A threonine one step from the end of the chain marks this site on a GNAT family acetyltransferase from Marinomonas. The site spans that tail, a helix, and neighboring strands and loops. The binder is a nanobody, numbered sequentially along its chain. All structures and binding changes here come from computer prediction, with no laboratory measurement.

Target: MQTHTLTVERVPALWFLLVKKFYQQHYPSGKPNKADPIWVLKEGHNIVSAVRLKQLSDCQLLTAMVTAPQHREKGLGGYLLNAIESALAEKACYCFAFSHLVPFYQKHGFCPIKPEQLPSLLAQRFNAYTAQGRQLSPMLFTG

Starting binder: EVQLVESGGGVVQPGGSLRLSCVASRITIRNRLMAWYRQTPGNQRDWLATIFISGSTKYADSVKGRFTVSRDNAKNTVYLQMNSLRPEDTALYYCRDLVSGYWGQGTLVTVSS

Computed backbone of the complex, before any changes:
Amino acid sequence: MQTHTLTVERVPALWFLLVKKFYQQHYPSGKPNKADPIWVLKEGHNIVSAVRLKQLSDCQLLTAMVTAPQHREKGLGGYLLNAIESALAEKACYCFAFSHLVPFYQKHGFCPIKPEQLPSLLAQRFNAYTAQGRQLSPMLFTG
Amino acid sequence: EVQLVESGGGVVQPGGSLRLSCVASRITIRNRLMAWYRQTPGNQRDWLATIFISGSTKYADSVKGRFTVSRDNAKNTVYLQMNSLRPEDTALYYCRDLVSGYWGQGTLVTVSS
Repeated sequence: MQTHTLTVERVPALWFLLVKKFYQQHYPSGKPNKADPIWVLKEGHNIVSAVRLKQLSDCQLLTAMVTAPQHREKGLGGYLLNAIESALAEKACYCFAFSHLVPFYQKHGFCPIKPEQLPSLLAQRFNAYTAQGRQLSPMLFTG
Repeated sequence: EVQLVESGGGVVQPGGSLRLSCVASRITIRNRLMAWYRQTPGNQRDWLATIFISGSTKYADSVKGRFTVSRDNAKNTVYLQMNSLRPEDTALYYCRDLVSGYWGQGTLVTVSS
């Protein structure tokens, strides 16, 4: 049982630099963008997990999901996903899960889909990633 | 090819209630993520509520506790129960199949004394 407060919040513009440092430290390729909502899980004042919801005109892509190494295996990524379900509900929300993370996303309301079921913009992005050799499964948040 | 037809809009006094219906054809709503949005003139459509395939629901903060989304799979219909209506709820209300992206035509709700 943890003795300190967990909070989930959308990162305001004023705090963007703190989230940028978190990504630089734990997920450098995740490059946060002020234009897309970023949600963080904090333990006390410390960011311990983060995720970005990239906004497209008719849908969104959940990306850049990261939990700090010392906090992994404690369910904190799932806690973050559960806490932002309203944001996931606002538009069709997809993710491109690494093959080993498919069970994690399935536990939290995502369902595998065929690449042909992706909207065209996401299909193009998915094809580019897999052409680079990444082992990804497209998924849709179904609740 | 998806067709969504909203109905149930009208004029109502502040504090009143309305139930909107969205009848779907050429899809089975049991297997769909269905959502309600509203739009005032000159603005983007605002998300209000989603009902997931599982039957679970999520709401925008502005309507939580006042609006309830539900579905009747036998009638292939999604509902929006709107209680404690306010003048700021005046808008054109749309349902949407989130997976296909198709919209209904909208139904007008006017809340005024």

At the start, the binder's framework W47 lies against target S86, A89 and E90, while its Y37 and T50 hydrogen-bond to the backbones of E90 and A89. Binder L33, F52 and I53 gather around target T142. Binder K58 and R96 form salt bridges with target E85 and D58, respectively. All edits are to the binder.

## Variant 1

Problem: Do I53T in CDR2 and G101S in CDR3 leave predicted binding increased, decreased or unchanged?

Solution: Greatly increased, and both edits carry forward. I53 rests against target T142, whereas the smaller, polar threonine only grazes it. G101 has no lasting contact, and serine brushes target D58. These faint contacts do not explain so large a gain.

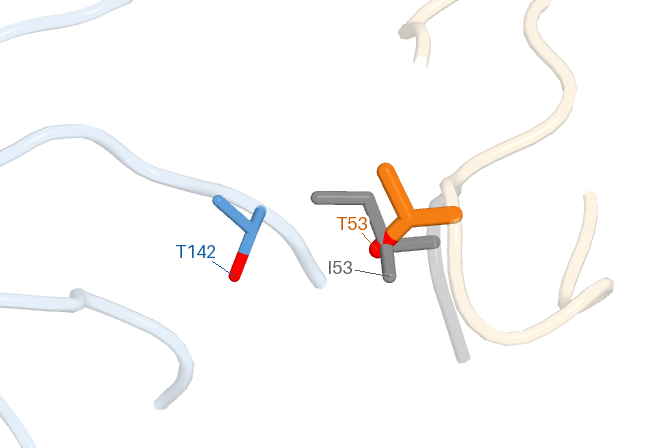
I53T beside target T142, with the old side chain gray, the new one orange and target residues blue. Here and below, any dashes link polar atoms that lie close in one sampled model; some don't hold up in repeat predictions, and the text doesn't count them.

## Variant 2

Problem: Is the T53I version, which keeps S101, predicted to bind better than the best design so far?

Solution: No, it is predicted to be poorer, and T53 stays. Isoleucine restores the closer packing on target T142, yet threonine suits this design better, for reasons the contacts leave unclear.

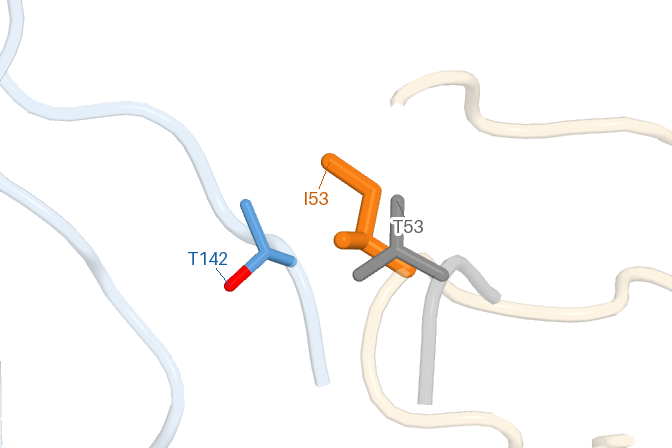
T53I beside target T142.

## Variant 3

Problem: Is V99A in CDR3 a help, a hindrance or neither for predicted binding?

Solution: A large hindrance, so V99 stays. Valine packs against L140 on a target strand, and with alanine the binder cannot be placed reliably. A lone methyl group is probably too short to maintain this hydrophobic contact.

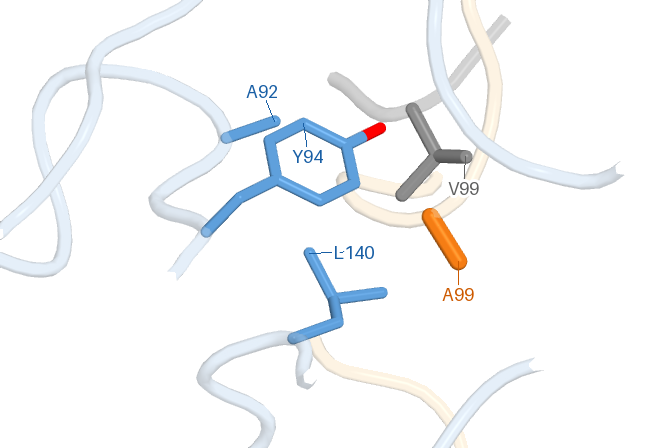
V99A near target A92, Y94 and L140.

## Variant 4

Problem: How would T50I in CDR2 change modelled engagement with the target?

Solution: It sharply weakens modelled engagement and is dropped. T50 both touches target A89 and hydrogen-bonds to its backbone. With isoleucine, no dependable complex emerges. The larger side chain lacks a hydroxyl, so it may leave a backbone group unpartnered or crowd the helix.

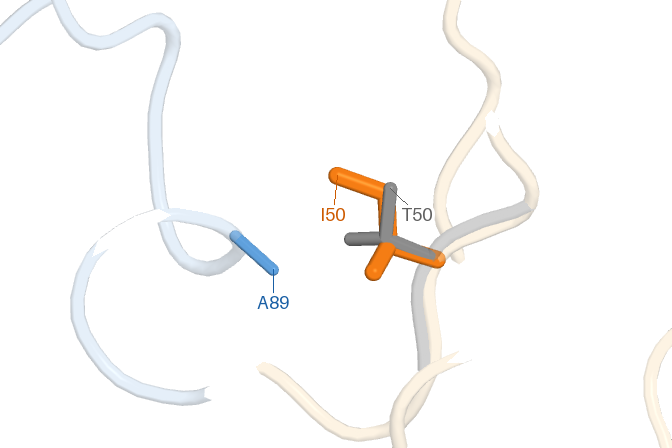
T50I beside target A89, with the variant overlaid on the earlier design's pose.

## Variant 5

Problem: Classify predicted binding with L33F, T53D and L98Y, one in each CDR: increased, decreased or unchanged?

Solution: Greatly decreased, and none is kept. Beforehand, L33 packs against target T142, T53 grazes it, and L98 leans on target K91. Afterward, the binder's position is uncertain. The rings may be too bulky or the new charge unwelcome, but these effects cannot be separated.

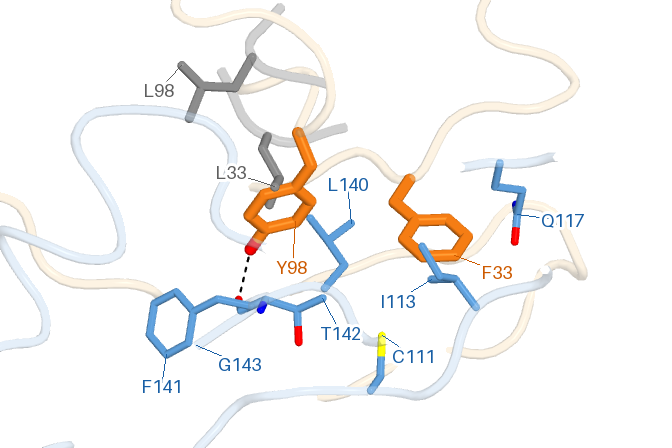
L98Y and L33F with target residues including L140, F141, T142 and G143.

## Variant 6

Problem: Would you expect F52L in CDR2 to bind better than the best design so far?

Solution: Yes, it is predicted to be far better, and L52 carries forward. Phenylalanine spans target A89 and the F141, T142 and G143 tail. Leucine gives up A89 but keeps the tail. Meanwhile, binder T53 settles against T142 and gains a backbone-to-backbone hydrogen bond with it, and binder L98 reaches target A92. The smaller hydrophobic side chain plausibly lets CDR2 sit closer to the tail.

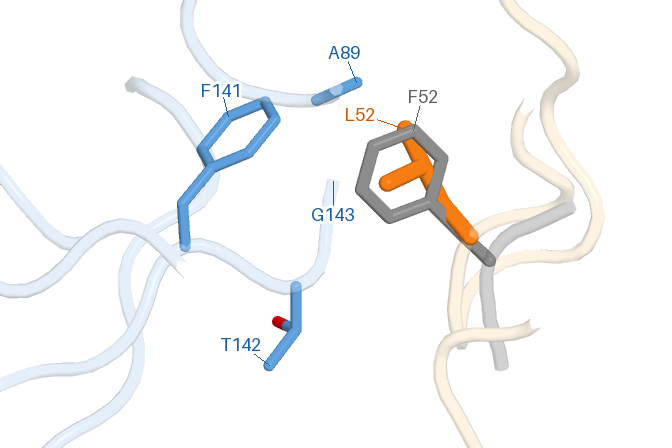
F52L among target A89, F141, T142 and G143.

## Variant 7

Problem: What is your verdict on T50I with T53L in CDR2: a predicted help, hindrance or neither?

Solution: A large predicted hindrance, so both are dropped. L53 preserves threonine's packing and backbone bond with target T142. I50 still touches target A89 but loses the hydrogen bond. Binder L33 also leaves target L140, and binder K58 slips off S86 and A89. Given variant 4, T50I is the likelier cause, though T53L may contribute.

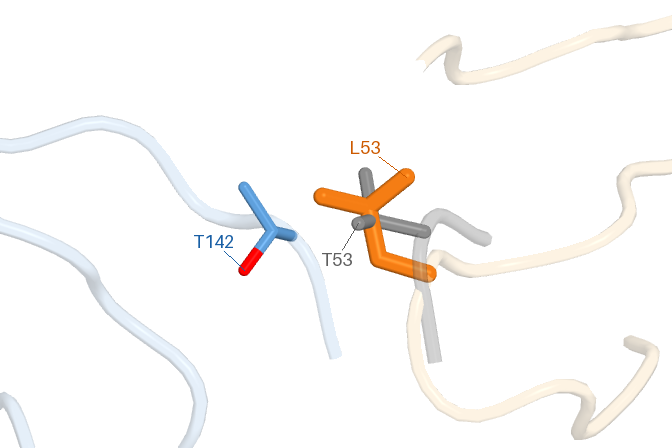
T53L beside target T142.

## Variant 8

Problem: How would L33A in CDR1 with K58R in CDR2 alter predicted engagement?

Solution: They greatly weaken predicted engagement, and neither is kept. L33 covers target L140 and T142, while alanine holds no stable contact. Arginine retains lysine's salt bridge to target E85 and its contact with A89, but loses S86. Binder S54 gains a backbone bond to T142. Lost packing seems to outweigh that gain, although neither edit is tested alone.

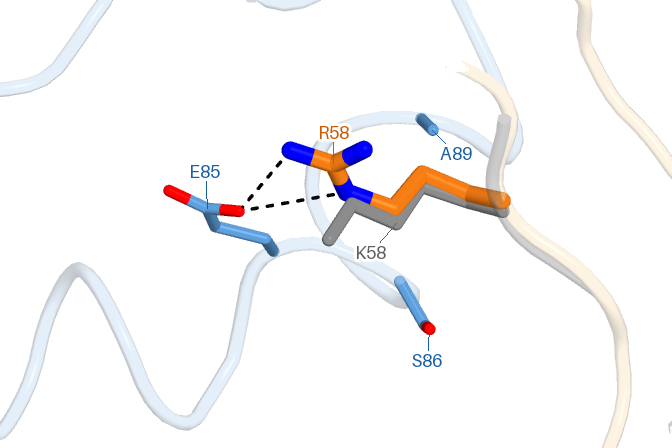
K58R beside target E85, S86 and A89.

## Variant 9

Problem: With L52Y in CDR2 and R96Y in CDR3, is computed binding increased, decreased or unchanged?

Solution: Greatly decreased, so L52 and R96 remain. Leucine fits against the target's tail and arginine pairs with target D58, but the double tyrosine variant finds no trustworthy placement. It restores bulk at position 52 and removes the positive charge at 96, and either could be responsible.

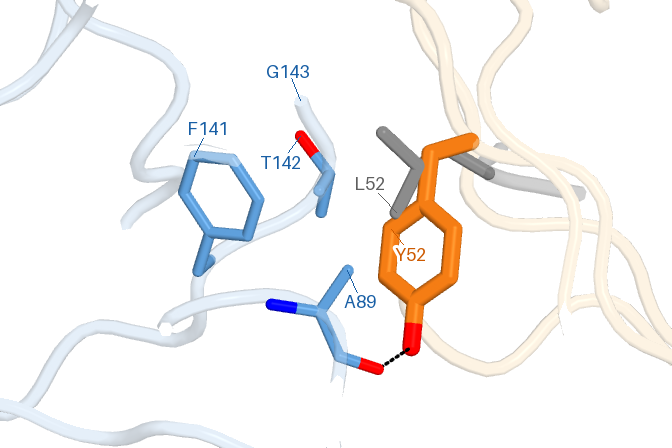
L52Y near target A89, F141, T142 and G143.

## Variant 10

Problem: With L52 now present, is T53I a better predicted binder than the best design so far?

Solution: No, they are predicted to be on par, and T53 stays. Both residues pack on target T142 and bond to it through the backbone, which needs no particular side chain. The penalty in variant 2 therefore seems to depend on the neighbor at position 52.

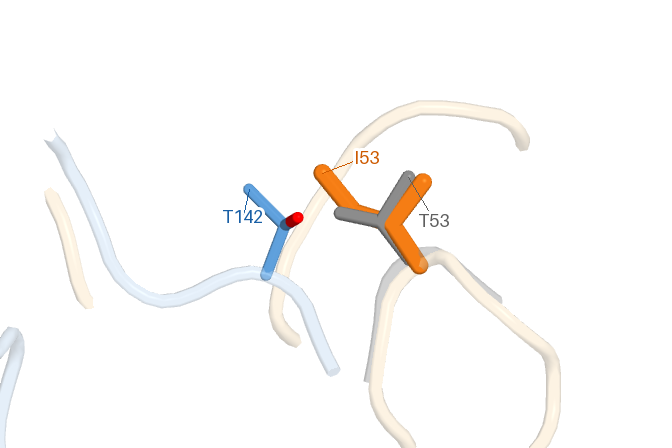
T53I beside target T142, in the design carrying L52.

## Variant 11

Problem: Are R32S in CDR1, T53I in CDR2 and V99I in CDR3 together a help, a hindrance or neither for modelled binding?

Solution: A help, and all three carry forward. Position 32 makes no lasting contact either way, I53 keeps the same hold on target T142, and I99, like valine, packs on target L140. Nearby, binder S54 gains a backbone bond to T142 and packs on G143. Binder L33 and L52 leave T142, and L33 replaces L98 against target A92.

Since T53I alone makes little difference, R32S, V99I or the combination probably accounts for the gain. Isoleucine's extra carbon may fit L140 better, but no variant isolates it.

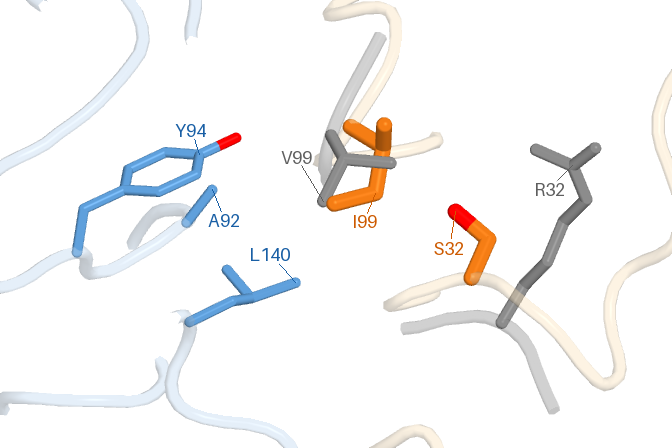
V99I and R32S, with target A92, Y94 and L140.

## Variant 12

Problem: What would L33S in CDR1, with R96L and S101E in CDR3, do to predicted engagement?

Solution: They weaken it severely and are discarded. Before the edits, L33 packs on target A92, R96 pairs with target D58, and S101 rests against D58. Afterward, the complex cannot be modelled with confidence. Removing a positive charge and adding a negative one near an aspartate plausibly causes repulsion, and serine at 33 also gives up hydrophobic surface.

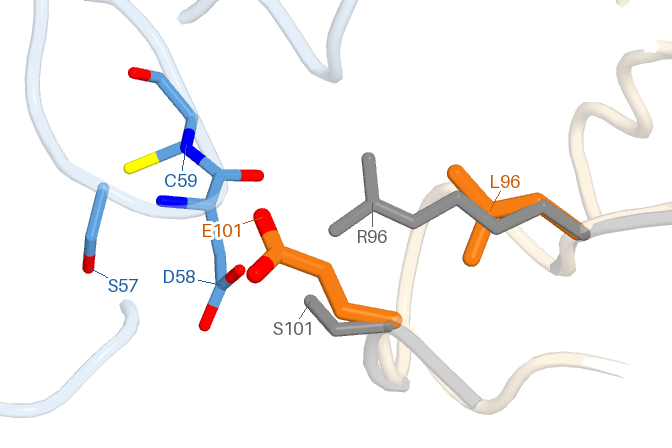
S101E and R96L near target S57, D58 and C59, overlaid on the earlier design's pose.

## Variant 13

Problem: Classify the predicted effect of L52E and I53D in CDR2, with R96F in CDR3: is binding increased, decreased or unchanged?

Solution: Greatly decreased, and none is kept. L52 lies against target F141 and G143, I53 holds T142, and R96 pairs with D58. The variant has no reliable arrangement on the target. Acidic groups are costly to bury, and phenylalanine cannot form a salt bridge, so any of these edits may contribute.

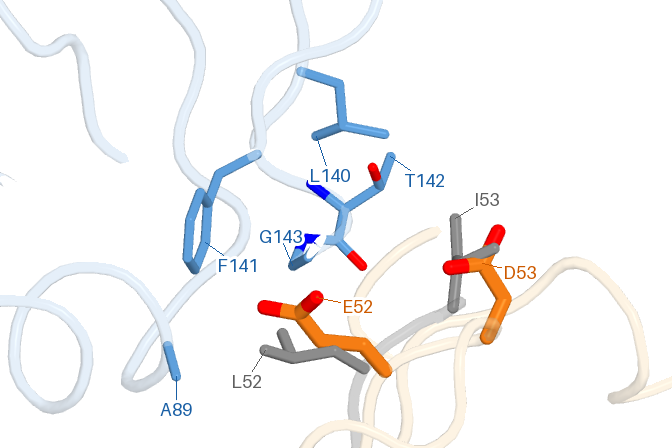
L52E and I53D near target A89 and L140 through G143, overlaid on the earlier design's pose.

## Variant 14

Problem: Could you check whether L98F in CDR3 is expected to bind better than the best design so far?

Solution: It is predicted to be far poorer, so L98 stays. Leucine touches target K91, while phenylalanine spreads across A89, E90, K91 and A92. Binder L52 regains target T142, but L33 loses A92 and S101 loses D58. The ring appears to displace its neighbors, so broader contact need not mean a better fit.

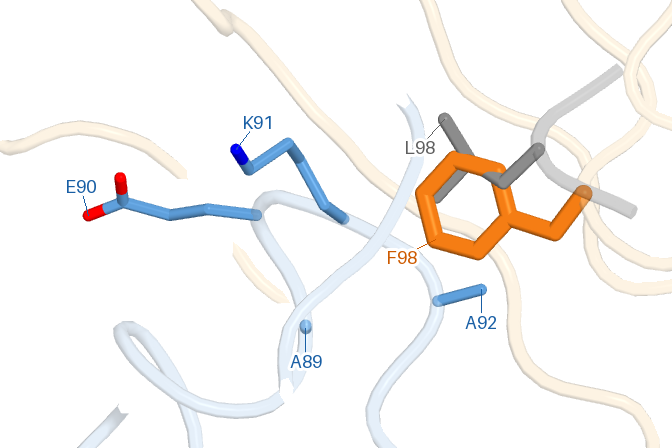
L98F against target A89, E90, K91 and A92.

## Variant 15

Problem: Would L52Y in CDR2 with R96K in CDR3 help predicted binding, hinder it or do neither?

Solution: They hinder it greatly and are dropped. Tyrosine keeps leucine's contacts with target F141 and G143, adds T142 and A89, and hydrogen-bonds to the A89 backbone. However, binder L33, T50 and S54 lose their packing on A92, A89 and G143, respectively. Lysine keeps the charge at 96 but loses the salt bridge to target D58, perhaps lacking arginine's reach. Either crowding or the lost bridge could explain the result.

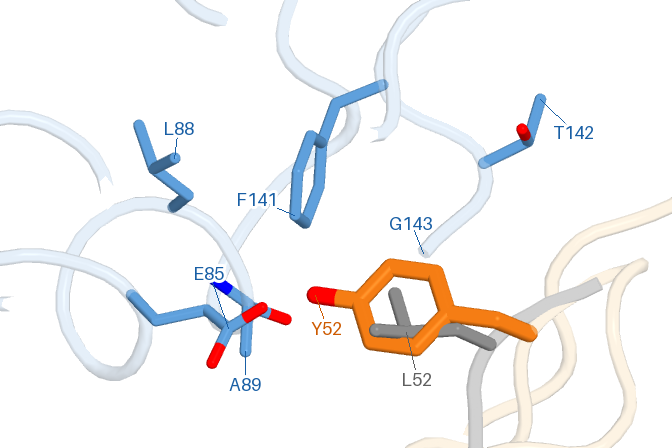
L52Y among target E85, L88, A89, F141, T142 and G143.

## Variant 16

Problem: How would T50N, L52N and S54I, all in CDR2, affect computed engagement?

Solution: They sharply weaken computed engagement, and none is kept. T50 bonds to target A89, L52 packs on F141 and G143, and S54 bonds to T142 while touching G143. With the edits, no convincing placement remains. Asparagine may have the wrong geometry at 50 or be too polar at 52, and isoleucine may crowd the tail.

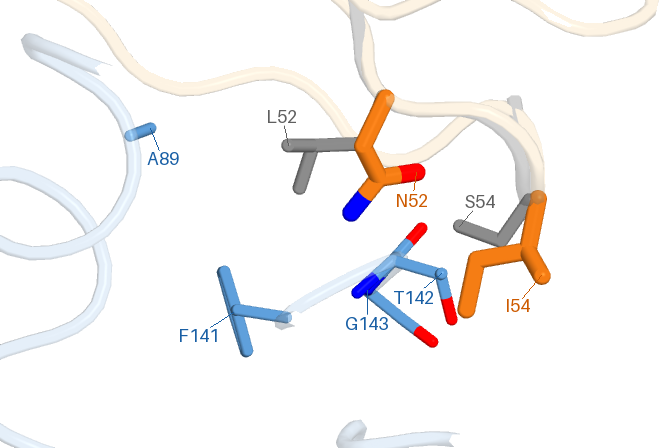
L52N and S54I near target A89, F141, T142 and G143, overlaid on the earlier design's pose.

## What the predictions favor

The best design overall is variant 11, which has a confidently modelled interface and is predicted to bind far better than the start. It carries R32S, F52L, V99I and G101S, with position 53 back at isoleucine.

Final binder: EVQLVESGGGVVQPGGSLRLSCVASRITIRNSLMAWYRQTPGNQRDWLATILISGSTKYADSVKGRFTVSRDNAKNTVYLQMNSLRPEDTALYYCRDLISSYWGQGTLVTVSS

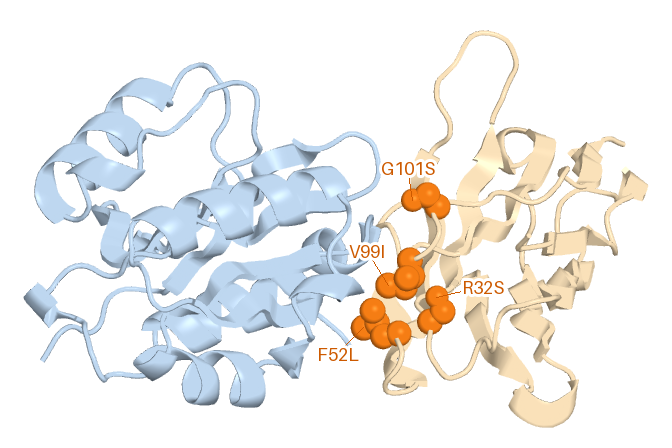
The final complex, with the target pale blue, the binder pale orange and side chains that differ from the start as orange spheres.

At the target's tail, the predictions favor leucine over an aromatic ring at binder position 52, with the backbones of 53 and 54 bonding to T142. Once L52 is present, threonine and isoleucine both suit 53. Along the target's helix, they favor a small hydroxyl-bearing residue at 50 for the A89 backbone. Binder Y37, W47 and K58 also hold this helix, though the first two are never varied.

Target L140, K91 and A92 appear to want medium aliphatic side chains: valine or isoleucine at binder 99, and leucine at 98 and 33. Target D58 seems best served by arginine at 96 with serine at 101, although R96 is only changed alongside other residues.

The clearest things to avoid are alanine at 99, isoleucine at 50 and phenylalanine at 98. More tentatively, the predictions disfavor shrinking L33 and placing acidic groups near the target's tail or D58.